A nanobody against a YlxR family protein

The site on this YlxR family protein, from a Deltaproteobacteria bacterium, poses a problem of mixed chemistry. It consists largely of loops, where acidic and basic side chains lie among hydrophobic ones and exposed backbone. A binder must cover the greasy parts without stranding the polar groups it takes away from water.

Target sequence: MSKSLQLRTCLGCGQRAPQPELVRLAAMPDGAIAADWRHRQPGRGGYLHQERSCWERFAARKGPVRSLQRSMSRAERQLLVARLRADSEL

Starting nanobody: QVQLQESGGGLVQAGGSLRLSCAASGRTDILYAMGWFRKAPGKEREFVAAIDLNEDDTYYADSVKGRFAFSRDNAKNTVYLQMNSLKPEDTAVYYCVAKRPGKGDISDPESYRYWGQGTQVTVSS

The two are predicted to dock like this:
């Protein structure tokens, strides 16, 4: 019996979507926020669609990210999105 | 890059068994799912089986449920499809597939970005 589908809110577009559609973001041991592809980091995560529009909306903001329980500067968001964009070319 | 290499196909008599393997290499950490589709001449690609790599949940097409079994070796980034009680209707080219997180049902071939070259399975009566 498969698990019930869990919905998460995309940090870019604000829409709820099934978790498999989204990339999980989590705090790494060094404190940086990065993609957690295998869902190995503990705690609550943030979620983003792998879509340019969602990346751009997220990177244009700054301040608190409630799902990650911390703030992220615009520079931090831009670096994360640049990494996600590079990974999407794989 | 993600590359997929299938093996284990061949010719087998009806009622027999084969075990397909698919080794993934490259940036396999970005994958959400791996699975198998098959294509017979004159038919569309058909979902066979898949696994959610984070939850280890397996999914099977109704036509193979109870006859095929999916497993994986995490240390080698390899998935296996044990095919038992084979029928002539199982004759097809079998493709290993993989996808990143994204839209599309796990049974939808359009949701899979990465495809192997395919391995022929032929079941004689």
């Amino acid at each position: 019996m498969s698990k019930s589908l869990q919905l998460r809110t995309c940090l870019g577009c604000g829409q709820r979507a099934p978790q498999p559609e989204l990339v999980r973001l989590a705090a790494m041991p060094d404190g940086a926020i990065a993609a957690d592809w295998r869902h190995r980091q503990p705690g609550r995560g943030g979620y983003l669609h792998q879509e340019r529009s969602c990346w751009e909306r997220f990177a244009a903001r700054k301040g608190p990210v409630r799902s990650l329980q911390r703030s992220m500067s615009r520079a931090e968001r831009q670096l994360l999105v640049a990494r996600l964009r590079a990974d999407s070319e794989l | 890059q993600v590359q997929l290499q299938e093996s284990g196909g061949g010719l087998v008599q009806a009622g027999g068994s084969l075990r397909l393997s698919c080794a993934a290499s490259g940036r396999t950490d970005i994958l959400y799912a791996m699975g198998w589709f098959r294509k017979a001449p004159g038919k569309e690609r058909e979902f066979v089986a898949a696994i959610d790599l984070n939850e280890d949940d397996t999914y099977y097409a109704d036509s193979v449920k109870g006859r095929f079994a999916f497993s994986r070796d995490n240390a080698k980034n390899t998935v296996y499809l044990q095919m038992n009680s084979l029928k002539p209707e199982d004759t097809a080219v079998y493709y290993c597939v993989a996808k990143r997180p994204g839209k599309g049902d796990i049974s939808d071939p359009e949701s899979y970005r990465y495809w192997g070259q395919g391995t022929q399975v032929t079941v004689s009566s």

All structures and binding outcomes here come from prediction, and none has been measured. Residues are numbered sequentially along each chain, with no antibody scheme. Every change is to the binder, and each step is built on the running best and compared with it.

Step 1 is R100W, in CDR3, and it is predicted to bind more weakly. The binder's Arg100 hydrogen-bonds to the target backbone at Asp87 and Ser88. Tryptophan is stiffer and has less hydrogen bonding to offer, which may matter, but the variant cannot be placed reliably enough to tell. The starting design remains the running best.

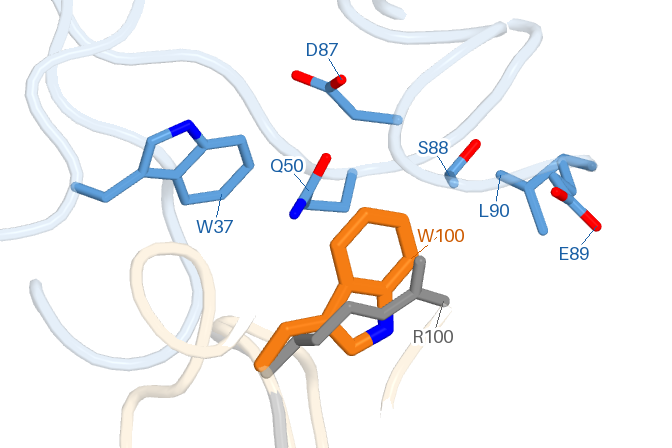
R100W near target Trp37, Asp87, Ser88 and Leu90, with the old side chain gray, the new one orange and target residues blue. Here and below, any dashes link polar atoms that lie close in one sampled model; the text follows the consensus of the predictions, so the two can differ.

Step 2, D29N/Y32A/K103R/R113H, is predicted to bind far more tightly and becomes the running best. In CDR3, Arg103 keeps the lysine's salt bridge to target Glu51, hydrogen-bonds to target Gln15 and His49, and lies against Glu21. Its broad, flat guanidinium group can serve several partners at once. In CDR1, Asn29 gains a backbone hydrogen bond to target Arg38, while Ala32 still meets target Pro20. His113 gives up the arginine's bond to the target's Leu90 backbone. The whole pose shifts too, so no single change can take the credit.

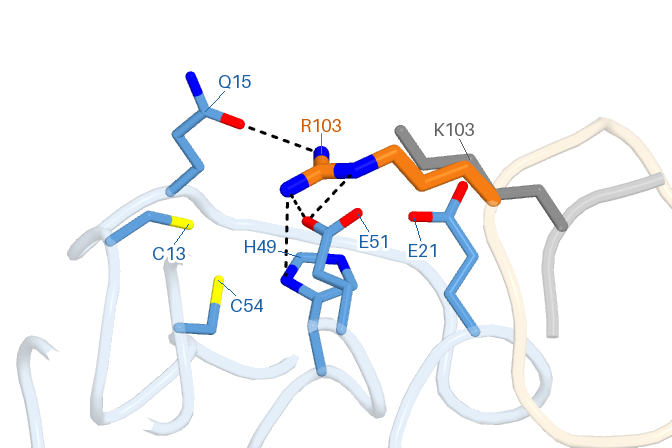
K103R with target Gln15, Glu21, His49 and Glu51.

Step 3 makes the CDR2 change Y59S, and predicted binding is much weaker. The binder's Tyr59 rests against target Lys3 and Leu5, which serine hardly reaches. CDR1 also loses backbone bonds to target Arg38. A small polar residue probably leaves the target's N-terminal segment uncovered, so Tyr59 stays.

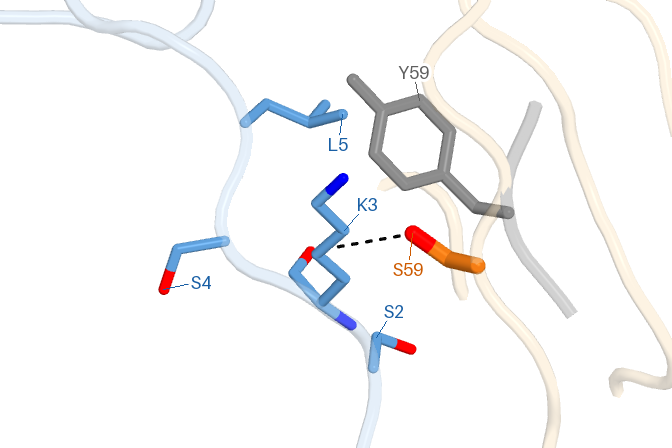
Y59S beside target Ser2, Lys3, Ser4 and Leu5.

With R27F/I30V/Y59L/P101Q, step 4 is predicted to bind far more weakly and is dropped. Binder Arg27 had bonded to the target backbone at Asp87 and Leu90, Ile30 had touched target Trp37, and Tyr59 had covered target Leu5. Pro101 in CDR3 had nestled among target Leu22, Val23, Trp37 and Gln50, a mostly nonpolar setting that may suit glutamine poorly. No dependable structure emerges to separate these effects.

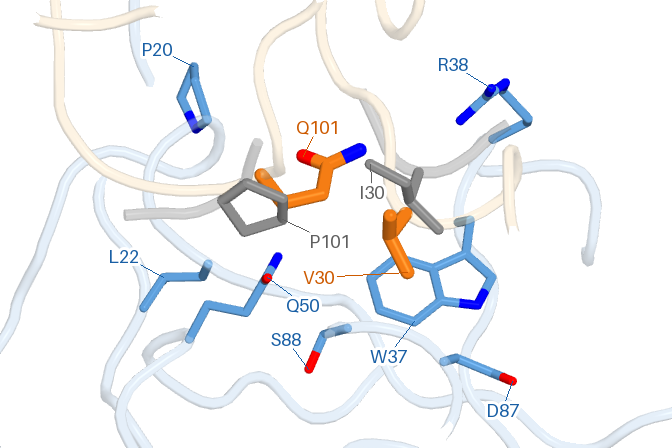
P101Q and I30V with target Leu22, Trp37, Gln50 and Asp87.

Step 5 tries L31F/D52E/G102M/I106T. Expected binding is again much weaker, and the running best stands. Phe31 loses the backbone bond to target Arg38, and Met102 loses the one to target Glu21, perhaps because it needs glycine's freedom of shape. Glu52 and Thr106 still touch target Pro20, but the smaller, more polar threonine no longer reaches target Leu5.

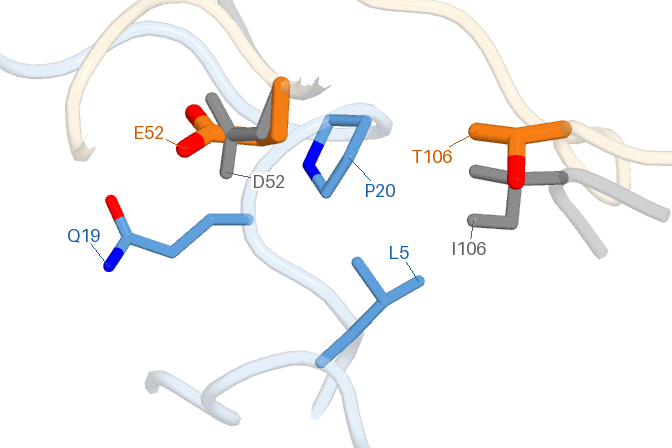
D52E and I106T around target Leu5, Gln19 and Pro20.

Step 6 is I30L, in CDR1, which is predicted to bind more tightly and is carried forward. Isoleucine contacts target Trp37, whereas leucine also reaches target Asp87 and Leu90. The two are isomers, so the gain plausibly comes from shape: leucine branches farther from the backbone and can span this patch. The binder's Arg100 also gains bonds to the target backbone at Ser88 and Leu90.

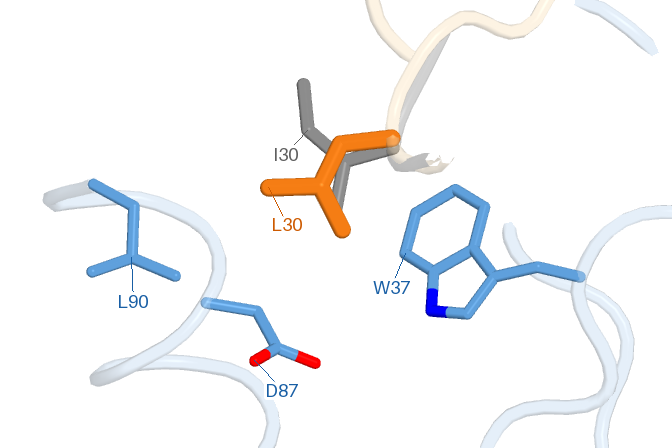
I30L with target Trp37, Asp87 and Leu90.

For step 7, L31N/R103Y, the prediction is far weaker binding, and neither change is kept. Asn31 loses the backbone bond to target Arg38. Tyr103 only grazes target Glu21, giving up the salt bridge to Glu51 and the bonds to Gln15 and His49. The missing positive charge is a likely contributor, though the two changes are not separated.

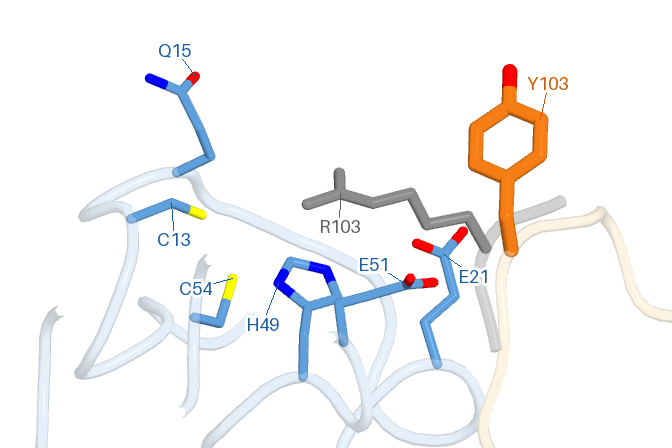
R103Y near target Gln15, Glu21, His49 and Glu51.

Step 8, N29Y/Y59V, is predicted to bind more tightly and becomes the running best. Tyr29 trades a backbone bond to target Arg38 for contact with target Trp37, a natural partner for an aromatic ring. Val59 keeps the contact with target Leu5 and adds Met1. Nearby, binder Asn54 and Glu55 gain hydrogen bonds to target His39 and Gln19, respectively. Set beside the serine of step 3, this suggests that position 59 needs nonpolar surface more than a ring, though either change could drive the gain.

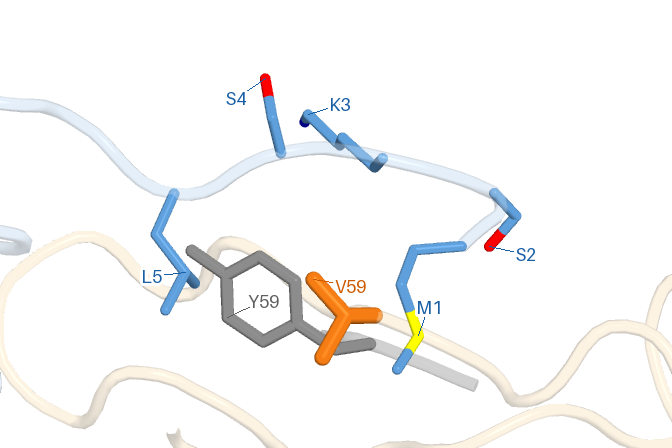
Y59V beside target Met1, Lys3 and Leu5.

In step 9, L30S/D52E/N54L/D57T is predicted to bind much more weakly and is set aside. The model finds no trustworthy arrangement, so only the old contacts offer clues. Serine removes the leucine that covers target Trp37, and position 52 lengthens beside target Pro20. In CDR2, leucine cannot copy Asn54's side-chain bonds to the target backbone at Arg38 and His39, and threonine lacks the charge that pairs Asp57 with target Lys3.

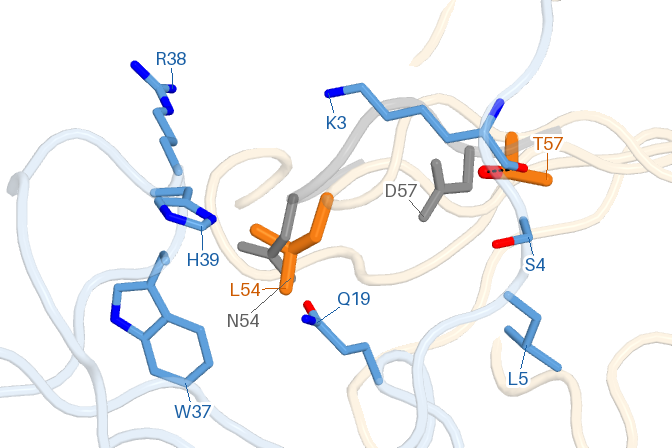
N54L and D57T with target Lys3, Gln19, Arg38 and His39.

Step 10, R103H, gives weaker predicted binding, so arginine stays. His103 still touches target His49 and hydrogen-bonds to target Glu51, but the salt bridge and the Glu21 contact go. Histidine is shorter and usually neutral, which probably suits these glutamates less well.

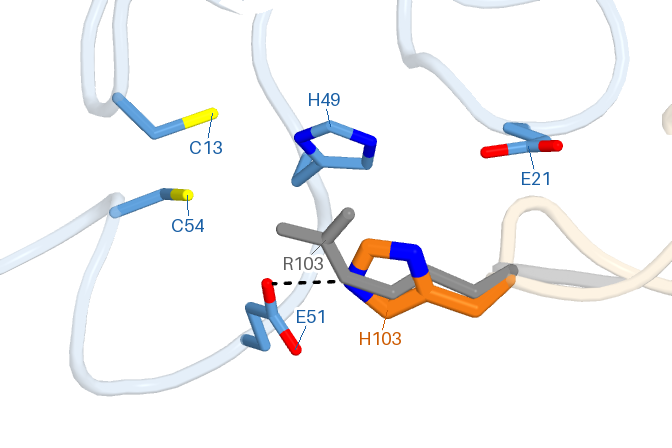
R103H among target Glu21, His49 and Glu51.

Step 11 tries R103Q, which is also predicted to bind more weakly than the arginine design and is dropped. Gln103 hydrogen-bonds to target Glu51 but leaves Glu21 and His49 behind. A neutral hydrogen bond seems an incomplete substitute for arginine's charge and reach.

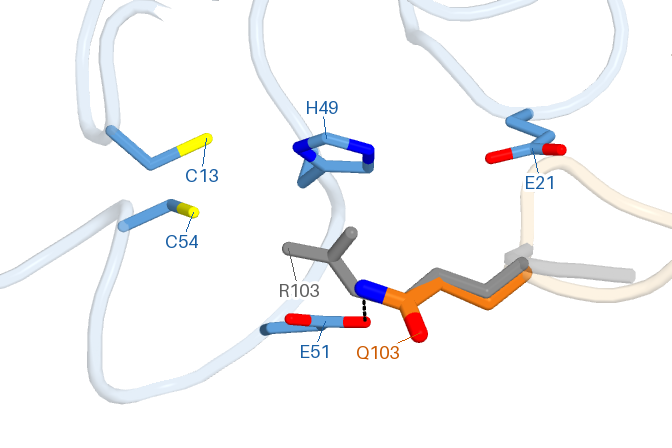
R103Q with target Glu21, His49 and Glu51.

Step 12 combines D57W/G102K/G104N/I106F, and the computed result is far weaker binding. Tryptophan removes the acid that engages target Lys3 and Gln6. In CDR3, glycines beside target Glu21 acquire side chains, and a ring replaces the isoleucine against target Leu5 and Pro20. Crowding is plausible, but the variant's position is too uncertain to confirm it. Nothing is kept.

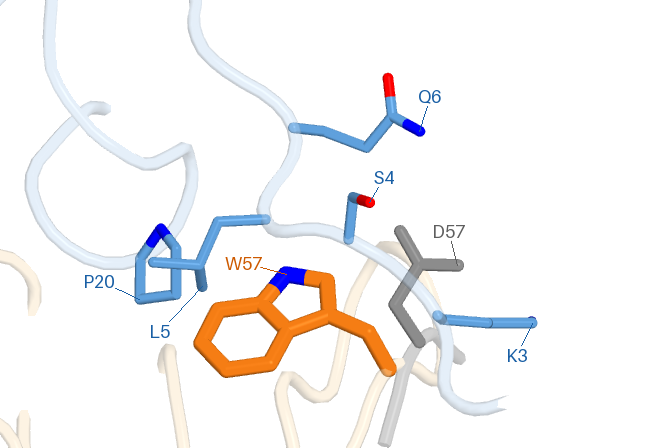
D57W near target Lys3, Leu5 and Gln6.

Step 13 is T28L/N54S, which is predicted to bind more weakly and is discarded. Leu28 preserves the backbone bond to target Arg38. Ser54, however, loses asparagine's bonds to the target backbone at Arg38 and His39, probably because it is too short. That makes position 54 the likelier cause, although it is not tested alone.

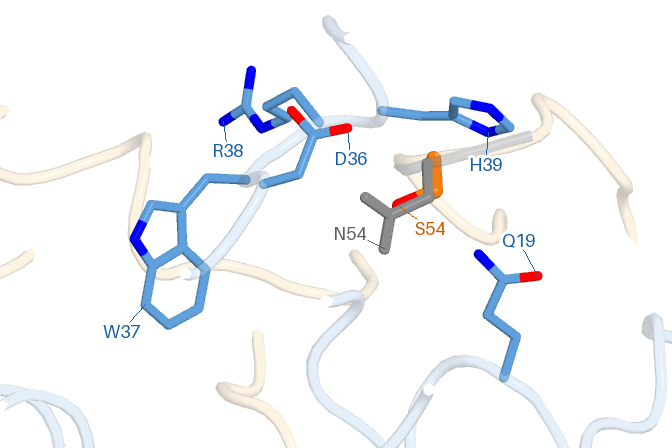
N54S beside target Gln19, Arg38 and His39.

Y29R/P101I/G102F/I106F, in step 14, weakens predicted binding greatly, leaving the running best in place. Arginine replaces the ring against target Trp37 and may be repelled by target Arg38. The other changes enlarge CDR3 where it fits closely against target Pro20, Glu21 and Leu22. With no reliable pose, these explanations remain guesses.

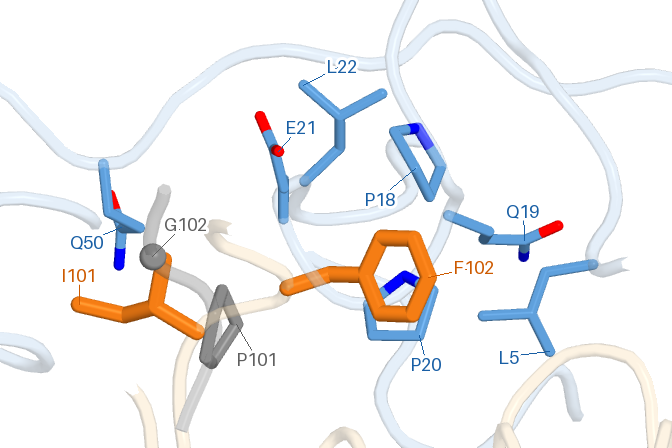
P101I and G102F laid onto the running best's pose, near target Pro20, Glu21, Leu22 and Gln50.

Step 15, R103D, is predicted to bind far more weakly and is not kept. The complex cannot be modelled with confidence, but a short acid now replaces a long base beside target Glu21 and Glu51. Repulsion would explain why the predicted loss exceeds that of neutral histidine or glutamine.

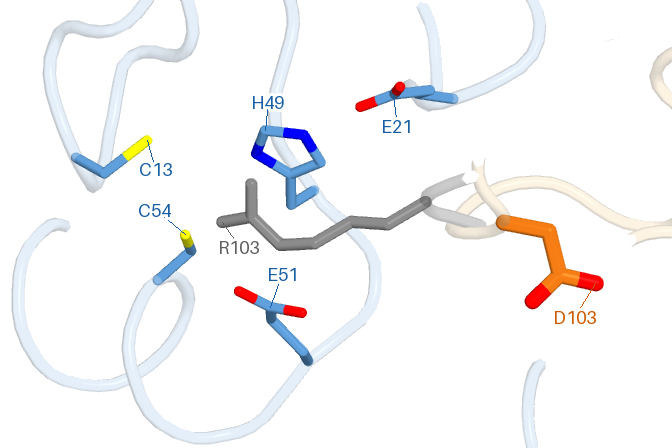
R103D laid onto the running best's pose, near target Glu21, His49 and Glu51.

Step 16 makes T28A/Y29H/T58S/G102F. Predicted binding is weaker, and the changes are dropped. Ala28 retains the backbone bond to target Arg38, and position 58 has little contact to lose. His29 scarcely meets target Trp37, however, and Phe102 finds target Gln50 and Ser88 while losing the backbone bond to Glu21. The new contacts apparently do not repay the old ones.

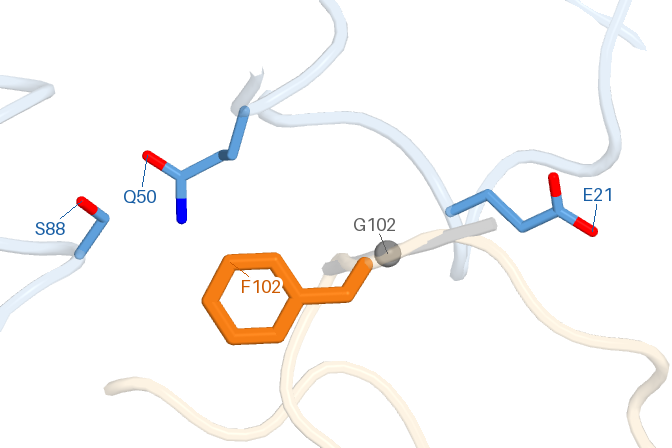
G102F with target Glu21, Gln50 and Ser88.

Step 17, T28D/D52F/D57Y/G102M, is predicted to bind much more weakly and is set aside. Phe52 and Tyr57 both reach target Leu5, but the salt bridge to target Lys3 and the bond to Gln6 disappear. Asp28 loses the backbone bond to target Arg38, and Met102 bonds to the backbone of target Pro20 in place of Glu21. Extra hydrophobic contact does not seem to offset the disrupted polar pairings.

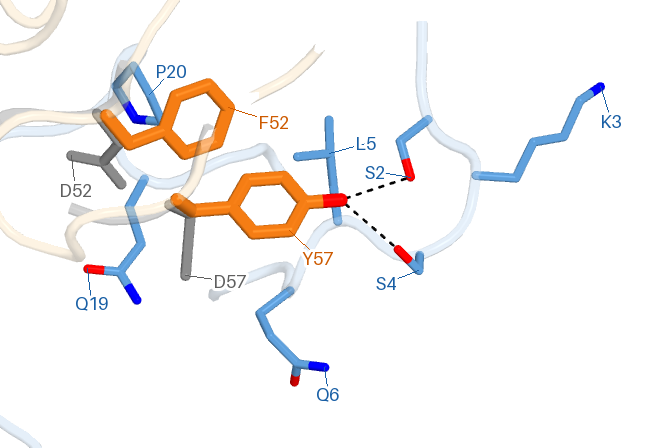
D57Y and D52F around target Lys3, Leu5, Gln6 and Pro20.

The best design overall is the one from step 8, carrying D29Y/I30L/Y32A/Y59V/K103R/R113H relative to the start. It is predicted to bind far more tightly than the starting nanobody, with a confidently modelled interface.

Final nanobody: QVQLQESGGGLVQAGGSLRLSCAASGRTYLLAAMGWFRKAPGKEREFVAAIDLNEDDTVYADSVKGRFAFSRDNAKNTVYLQMNSLKPEDTAVYYCVAKRPGRGDISDPESYHYWGQGTQVTVSS

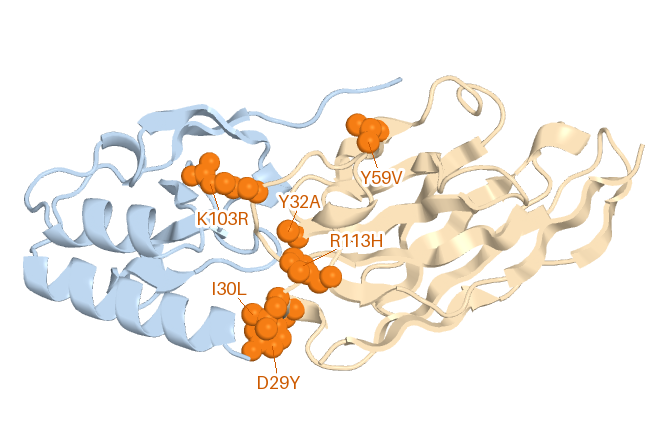
The final complex, with the target pale blue, the binder pale orange and the side chains that differ from the start as orange spheres.

What does this target want from a binder? On the evidence of single changes, the predictions favor arginine at binder position 103, facing target Glu21, His49 and Glu51, and arginine at 100, bonding to the target's C-terminal backbone. They favor leucine at 30, across target Trp37 and Leu90, and nonpolar surface at 59, against target Leu5.

Combined changes give less certain support to tyrosine at binder position 29 against target Trp37, asparagine at 54 for the target's Arg38 and His39 backbone, and aspartate at 57 for target Lys3. They also favor keeping the binder's Pro101, Gly102 and Ile106, which fit along the target from Pro20 to Val23. The predictions argue against a neutral or, especially, acidic residue at 103, tryptophan at 100, serine at 59, and added bulk where CDR3 meets the target backbone.